Scientist: How does an antibody grip a helical surface where aromatic rings lie among acidic and basic side chains? It has to cover the greasy patches while giving the neighbouring charges suitable partners. Our target is a DUF357 domain-containing protein from a Candidatus Bathyarchaeota archaeon.

The target sequence: MKKCKDKAEAYIKKIESVFIKVKFKDSRKEVNEIFDYAKRYWLDAKYFFNEKDFASALACISYAEGILDALRLLNLIEFNWE

The starting antibody Fv: VH: QVQLLESGAELARPGASVKLSCKASGYFLFLARMQWVRQRPGQGLEWIGAIRLRNGKTRYSQKFKGKATLTADTSSSTASMQLSSLASEDSAVYYCARAFAMIDYWGQGTSVTVSS VL: DIQMTQSPSSLSASLGGKVTITCKANQDIPNVLAWYQHKPGKGPRLLIYYADFLQSGISSRFSGSGSGRDYSFSISNLEPEDAATYYCLQNYNQPETFGGGTKLEIK

Structure prediction before any mutation:
Amino acid sequence: MKKCKDKAEAYIKKIESVFIKVKFKDSRKEVNEIFDYAKRYWLDAKYFFNEKDFASALACISYAEGILDALRLLNLIEFNWE
Amino acid sequence: QVQLLESGAELARPGASVKLSCKASGYFLFLARMQWVRQRPGQGLEWIGAIRLRNGKTRYSQKFKGKATLTADTSSSTASMQLSSLASEDSAVYYCARAFAMIDYWGQGTSVTVSS
Amino acid sequence: DIQMTQSPSSLSASLGGKVTITCKANQDIPNVLAWYQHKPGKGPRLLIYYADFLQSGISSRFSGSGSGRDYSFSISNLEPEDAATYYCLQNYNQPETFGGGTKLEIK
Repeated sequence: MKKCKDKAEAYIKKIESVFIKVKFKDSRKEVNEIFDYAKRYWLDAKYFFNEKDFASALACISYAEGILDALRLLNLIEFNWE
Repeated sequence: QVQLLESGAELARPGASVKLSCKASGYFLFLARMQWVRQRPGQGLEWIGAIRLRNGKTRYSQKFKGKATLTADTSSSTASMQLSSLASEDSAVYYCARAFAMIDYWGQGTSVTVSS
Repeated sequence: DIQMTQSPSSLSASLGGKVTITCKANQDIPNVLAWYQHKPGKGPRLLIYYADFLQSGISSRFSGSGSGRDYSFSISNLEPEDAATYYCLQNYNQPETFGGGTKLEIK
């Protein structure tokens, strides 16, 4: 539980910084829609974190990270992990 | 796109109970919620509560505790709301809505009319 | 419970004009606020979420802004189909709460 809380909190902050730094390499509607899914999982991670459901928060933020990393590996968006 | 299919209009007498249903079609999203909102005639929107379809976990507005009971059947992607001890002030349009970060898709509304 | 004070309760505006609607929370709701359009006989429609993110498929004539407790929603270049009732919703804390609504009429 303490590990889940600390990880969820850290990952929520990490993903927020990506939204600030990201550059789109592809402007297709579909790329923007998939990126929006990552934003929504990030928002739900904060929702579950605020409810002290840290396992669900961590699951949501892991989905957000996976989506963002997939888009980055496909060279559809650009950012660096920090 | 998510589509929400709500059960039909209800006419009930004071003291009765009704059960409204809402079936989701389209995408199944991890930890998405089905929420319920009502609108009484001439009034604004009121949040009733939410249920996770995956595990049945519920949250209620205090005003609706004891009035509304939310359930879900994950195998059919259906959420239901039972309204008990109906009174004339329960006459309203009731919406089911999917939440992913916030409510993003709404049903068309189910009218419940309580009359003697 | 978080109370949302929405104003004005009604307004009337001309085609091609611009309107602004406000919602004020009685406590901080760090951008966790959405705006909805509601027409009679239909379910509401999401326009703006997280204070200023435009929902996919919604015209850029709709915009949101604000932070903390004070939020605004605007419609530019008004069209006849914009006649509707508009609501804000906070989902920072449960119960989620709506503003009182703003009925927009187009002259």

Colleague: Every structure and outcome here is computed rather than measured, with each effect coming from a comparison of predicted interfaces. Numbering runs sequentially along each chain. Residues marked heavy or light are the antibody's, and the rest are the target's. Each step is compared with the reference, our best design so far.

Scientist: We begin with heavy p.Ala101Gly in CDR-H3. The alanine rests against Arg40 and Leu43, and its backbone hydrogen-bonds to Asp44. What does losing the methyl do?

Colleague: The design ranks better and becomes the reference. Glycine keeps the backbone bond, while heavy Met102 now meets Arg40 and heavy Leu31 reaches Cys60. The loop may settle more comfortably without the methyl, even though heavy Arg98 ends up near the like-charged Arg40.

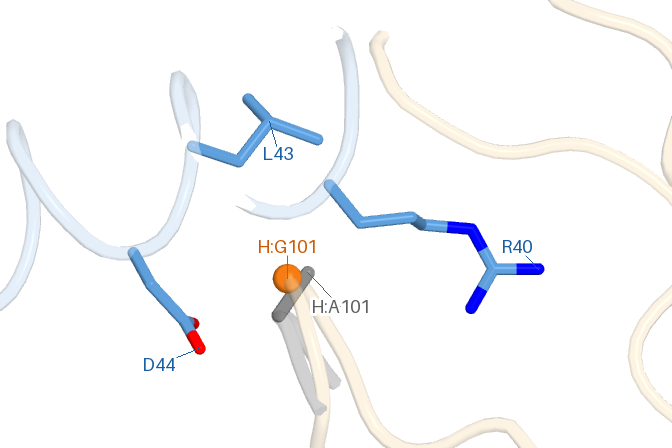
Heavy p.Ala101Gly beside Arg40, Leu43 and Asp44, with the old side chain in gray, the new in orange and target residues in blue. Throughout, dashed lines are the polar contacts of just the one model drawn; the text follows the consensus of the predictions, so the two can differ.

Scientist: What about heavy p.Arg52Leu with heavy p.Phe100Asn? The arginine, in CDR-H2, touches Phe48, salt-bridges Asp53 and hydrogen-bonds to Ser56. The phenylalanine lies against Tyr37, Arg40 and Tyr41.

Colleague: That pair scores below the reference. Leucine keeps only Phe48. Asparagine stays on Arg40 and hydrogen-bonds to Asp44, but leaves both tyrosines. Lost aromatic packing is a plausible cost, though either swap could be responsible.

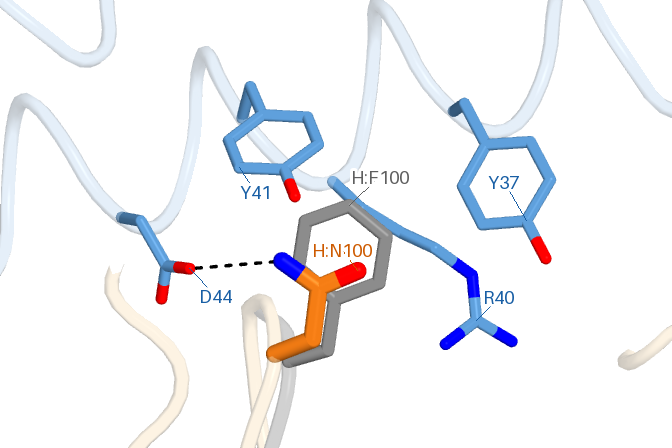
Heavy p.Phe100Asn with Tyr37, Arg40, Tyr41 and Asp44.

Scientist: And light p.Val32His, where the CDR-L1 valine just grazes Lys46?

Colleague: The ranking is essentially unchanged, so valine stays. Histidine only brushes Lys46 and Asn50, which suggests a position too peripheral to matter much.

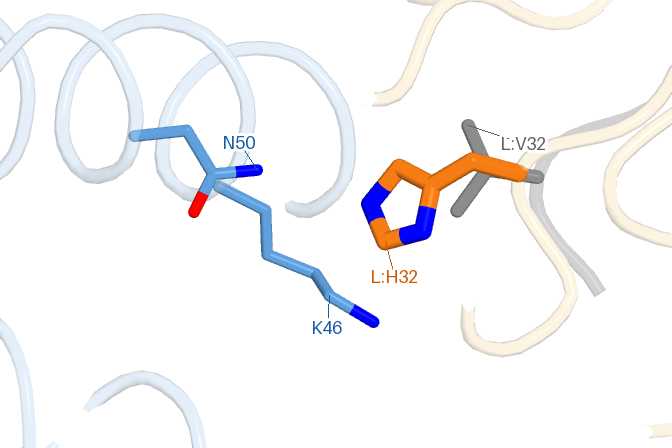
Light p.Val32His near Lys46 and Asn50.

Scientist: Next is light p.Tyr49Arg. This framework tyrosine hydrogen-bonds to Asp36 and leans on Leu43.

Colleague: It ranks worse. Arginine forms a salt bridge with Asp36, but gives up Leu43 and puts positive charge beside Arg40, which also loses its hydrogen bond from light Gln55. A neutral ring probably suits a spot flanked by both charges.

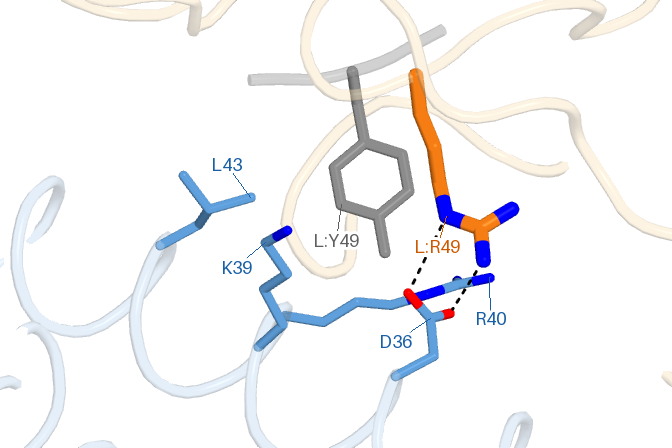
Light p.Tyr49Arg among Asp36, Lys39, Arg40 and Leu43.

Scientist: How do heavy p.Leu31Phe and heavy p.Arg52Thr fare together? The CDR-H1 leucine touches Cys60, and the arginine still has Phe48, Asp53 and Ser56.

Colleague: They score above the reference, and both carry forward. The phenylalanine spreads over Phe48, Ser56, Ala59, Cys60 and Tyr63. Threonine hardly reaches Phe48, and heavy Lys57 gains a salt bridge to Glu51. The ring likely fills a largely nonpolar patch, perhaps using room the arginine vacates, but neither swap can take the credit alone.

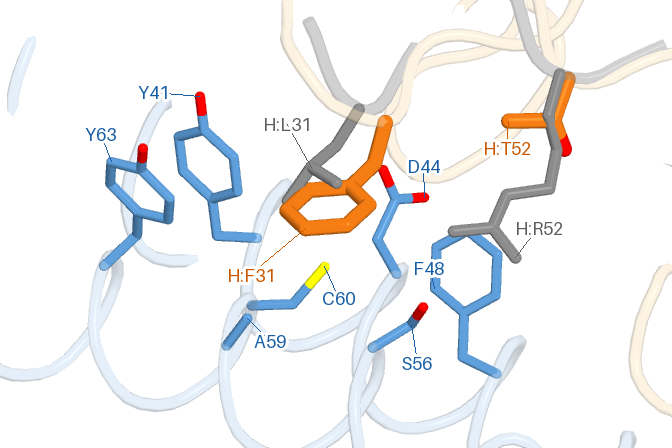
Heavy p.Leu31Phe and p.Arg52Thr with Phe48, Ser56, Ala59, Cys60 and Tyr63.

Scientist: Then take heavy p.Lys57Tyr with heavy p.Phe100Leu. The lysine has that Glu51 bridge, and the phenylalanine sits on Tyr37, Arg40 and Tyr41, with a backbone bond to Arg40.

Colleague: This one falls far below the reference. Tyrosine finds no lasting contact, and Glu51 loses its bond to light Gln94 too. Leucine keeps the same neighbours but not the backbone bond, and heavy Phe31 leaves Tyr63. Both the broken ion pair and the missing flat ring may contribute.

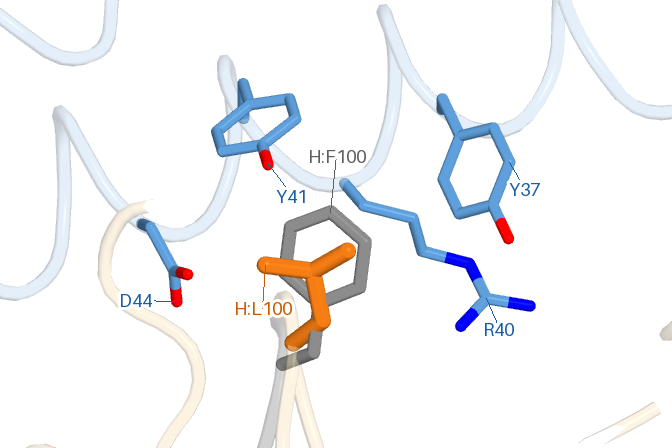
Heavy p.Phe100Leu with Tyr37, Arg40, Tyr41 and Asp44.

Scientist: What happens with heavy p.Arg33Ile and heavy p.Lys57His? The CDR-H1 arginine pairs with Asp44 and lies along Tyr47, while the lysine pairs with Glu51.

Colleague: The design ranks worse. Isoleucine touches Phe48 instead, and histidine scarcely meets Glu51. Light Glu96 picks up Tyr47, but that apparently cannot make up for taking positive partners away from these acids.

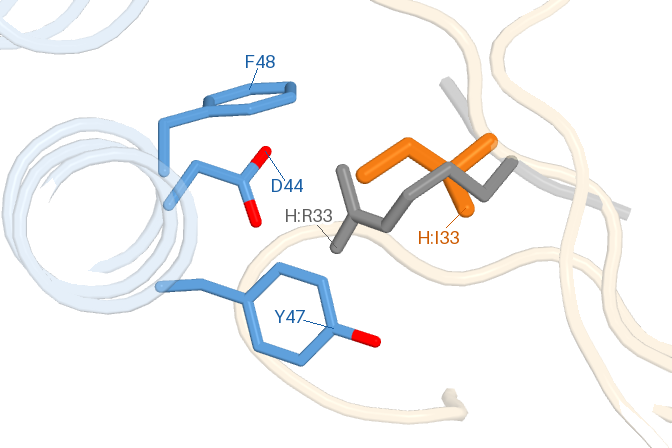
Heavy p.Arg33Ile near Asp44, Tyr47 and Phe48.

Scientist: Consider heavy p.Phe100Tyr with heavy p.Asp104Ser. The ring covers Tyr37, Arg40 and Tyr41, and the CDR-H3 aspartate salt-bridges Arg40.

Colleague: Together they score below the reference. Tyrosine keeps Tyr37 and Arg40 but loses Tyr41. Serine offers Arg40 only a neutral hydrogen bond, and heavy Met102 slips off it. A looser hold on Arg40 may explain this, though the added hydroxyl could also be at fault.

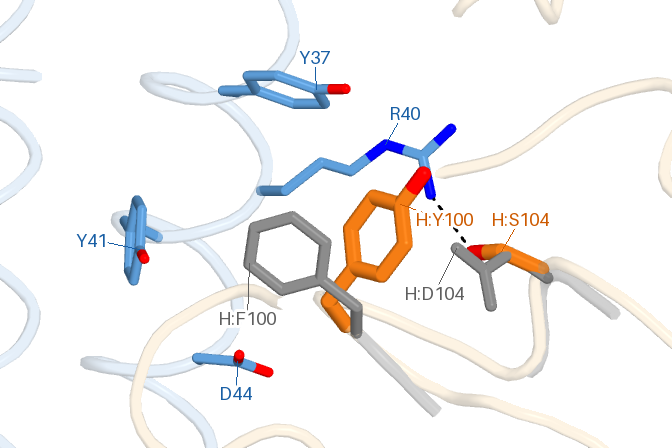
Heavy p.Phe100Tyr and p.Asp104Ser around Tyr37, Arg40, Tyr41 and Asp44.

Scientist: Does heavy p.Leu29Lys matter? That CDR-H1 leucine rests on Tyr37.

Colleague: It ranks level with the reference, so leucine remains. Lysine leaves Tyr37 and only skims Tyr41, so the original contact seems to contribute little.

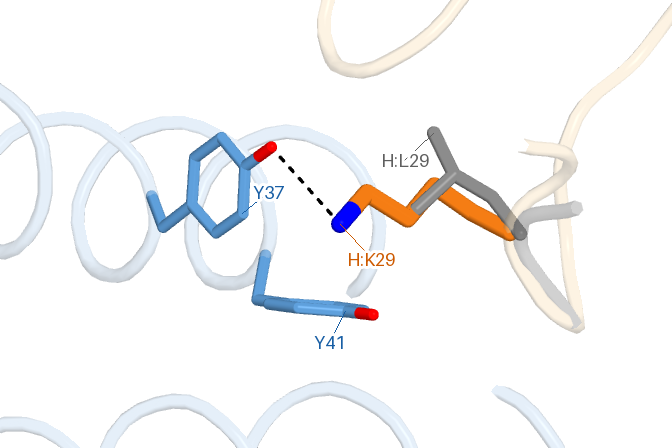
Heavy p.Leu29Lys near Tyr37 and Tyr41.

Scientist: Now heavy p.Phe100Ser with light p.Tyr50Asp. The phenylalanine has its Tyr37, Arg40 and Tyr41 contacts. The CDR-L2 tyrosine lies on Trp42 and Leu43 and hydrogen-bonds to Glu16 and Lys46.

Colleague: The result is a worse rank. Serine retains just the backbone bond to Arg40. Aspartate bridges to Lys39 and still touches Leu43, but loses Trp42 and the tyrosine's hydrogen bonds. A new ion pair probably cannot repay the surface these rings covered.

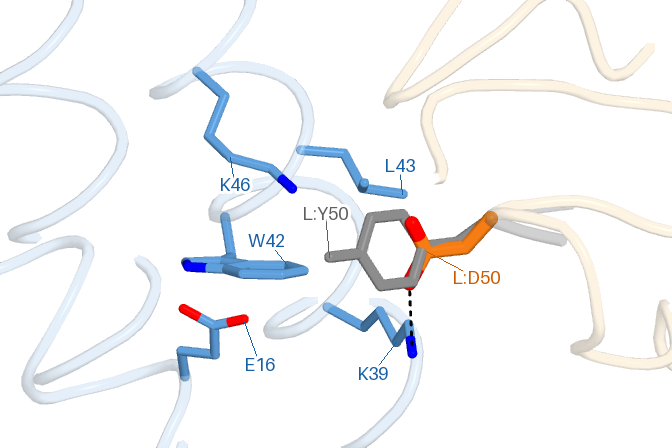
Light p.Tyr50Asp among Glu16, Lys39, Trp42, Leu43 and Lys46.

Scientist: What about heavy p.Arg59Leu alone? This CDR-H2 arginine salt-bridges Glu51, and both packs against and hydrogen-bonds to Tyr47.

Colleague: Leucine scores below it. It makes only glancing contact with either residue, and heavy Phe31 loses Phe48 and Ser56. Arginine's reach, charge and hydrogen-bond donors seem well matched to an acid beside a tyrosine.

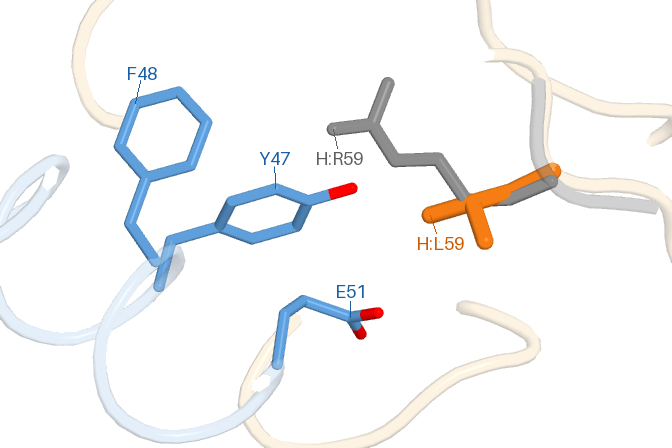
Heavy p.Arg59Leu with Tyr47, Phe48 and Glu51.

Scientist: How about light p.Phe53Tyr with light p.Asn91Val? The CDR-L2 phenylalanine leans on Lys39, and the CDR-L3 asparagine grazes Tyr47.

Colleague: They rank worse. Tyrosine keeps Lys39 and adds Asp36, valine has no stable target contact, and heavy Met102 loses Arg40. With new contacts appearing elsewhere too, the interface offers no clear explanation.

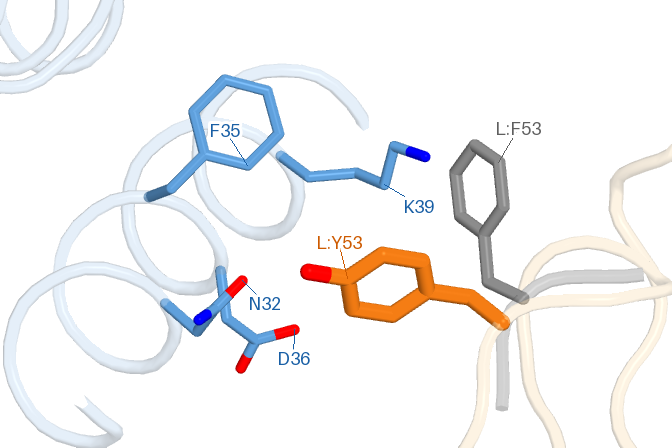
Light p.Phe53Tyr near Asn32, Phe35, Asp36 and Lys39.

Scientist: Next, heavy p.Leu29Asn with light p.Gln94Leu. The leucine touches Tyr37, and the CDR-L3 glutamine hydrogen-bonds to Tyr47 and Glu51.

Colleague: There is no real difference in rank, and the reference stands. Asparagine shifts to Tyr41, while the new leucine rests on Tyr47. Packing may substitute for the glutamine's hydrogen bonds, and heavy position 29 again looks tolerant.

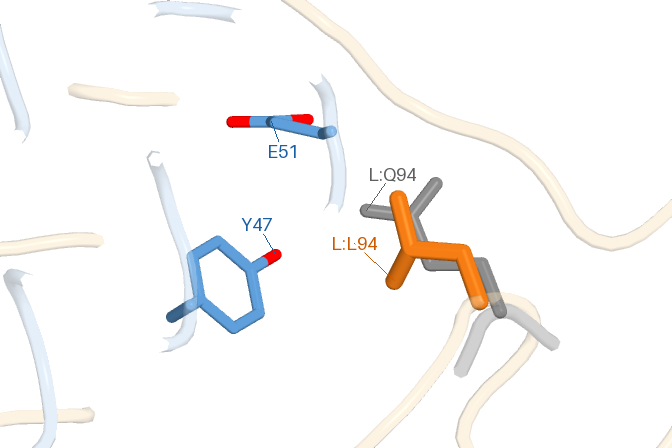
Light p.Gln94Leu beside Tyr47 and Glu51.

Scientist: And heavy p.Arg54Phe with light p.Phe53Trp? The CDR-H2 arginine has no consistent target contact, and the light-chain phenylalanine touches Lys39.

Colleague: This pair scores above the reference and replaces it. Tryptophan keeps Lys39 and extends to Phe19 and Trp42, while the new phenylalanine just brushes Ser56. Light Gln94 loses its Glu51 bond. The larger ring's reach into an aromatic patch is the likelier cause, although neither swap is tested alone.

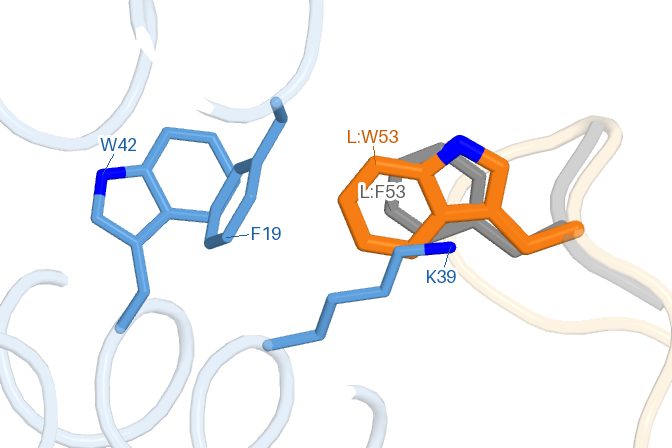
Light p.Phe53Trp with Phe19, Lys39 and Trp42.

Scientist: What of light p.Pro30His with light p.Tyr92Asn? The CDR-L1 proline grazes Lys46, and the CDR-L3 tyrosine's backbone hydrogen-bonds to Asn50.

Colleague: They rank about even with the reference and are not kept. Histidine also just grazes Lys46, and asparagine preserves the Asn50 bond, as one might expect of a main-chain contact.

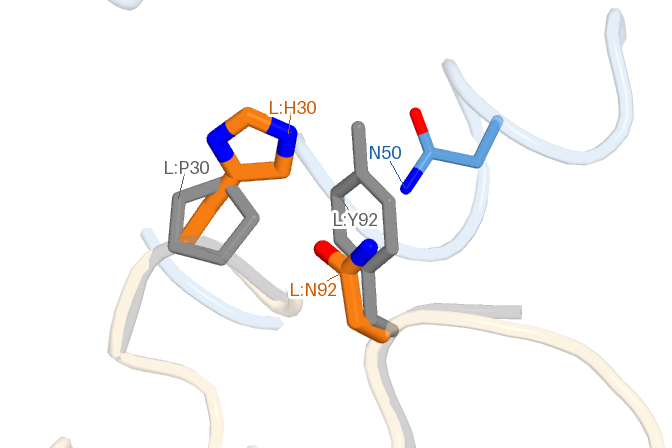
Light p.Tyr92Asn and p.Pro30His, shown with Asn50.

Scientist: Which design comes out best overall?

Colleague: The one carrying heavy p.Leu31Phe, p.Arg52Thr, p.Arg54Phe and p.Ala101Gly, plus light p.Phe53Trp. It ranks far better than the start, and its interface is predicted with confidence.

Its sequence: VH: QVQLLESGAELARPGASVKLSCKASGYFLFFARMQWVRQRPGQGLEWIGAITLFNGKTRYSQKFKGKATLTADTSSSTASMQLSSLASEDSAVYYCARAFGMIDYWGQGTSVTVSS VL: DIQMTQSPSSLSASLGGKVTITCKANQDIPNVLAWYQHKPGKGPRLLIYYADWLQSGISSRFSGSGSGRDYSFSISNLEPEDAATYYCLQNYNQPETFGGGTKLEIK

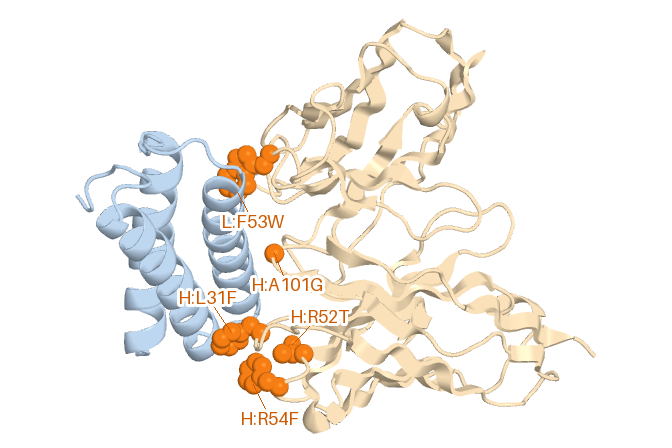
The whole final complex, with the target in pale blue, the antibody in pale orange and side chains that differ from the start as orange spheres.

Scientist: So what does this target want from a binder?

Colleague: The predictions favor rings over its nonpolar patches: heavy Phe31 between Phe48 and Tyr63, heavy Phe100 on Tyr37 and Tyr41, light Tyr49 and light Tyr50 around Leu43, and light Trp53 reaching Phe19 and Trp42. They also favor complementary charges, with heavy Arg33 at Asp44, heavy Lys57 and heavy Arg59 at Glu51, and heavy Asp104 at Arg40. Glycine suits heavy position 101, where the backbone makes the bond.

The single swaps argue against arginine at light 49, next to Arg40, and against leucine in place of heavy Arg59. Every design replacing heavy Phe100 or heavy Lys57 also ranks worse, though always with a second swap, and most of the other preferences rest on pairs too. Heavy 29 and light 30, 32, 92 and 94 appear more forgiving. Aim for broad aromatic cover while keeping Arg40, Asp44 and Glu51 paired.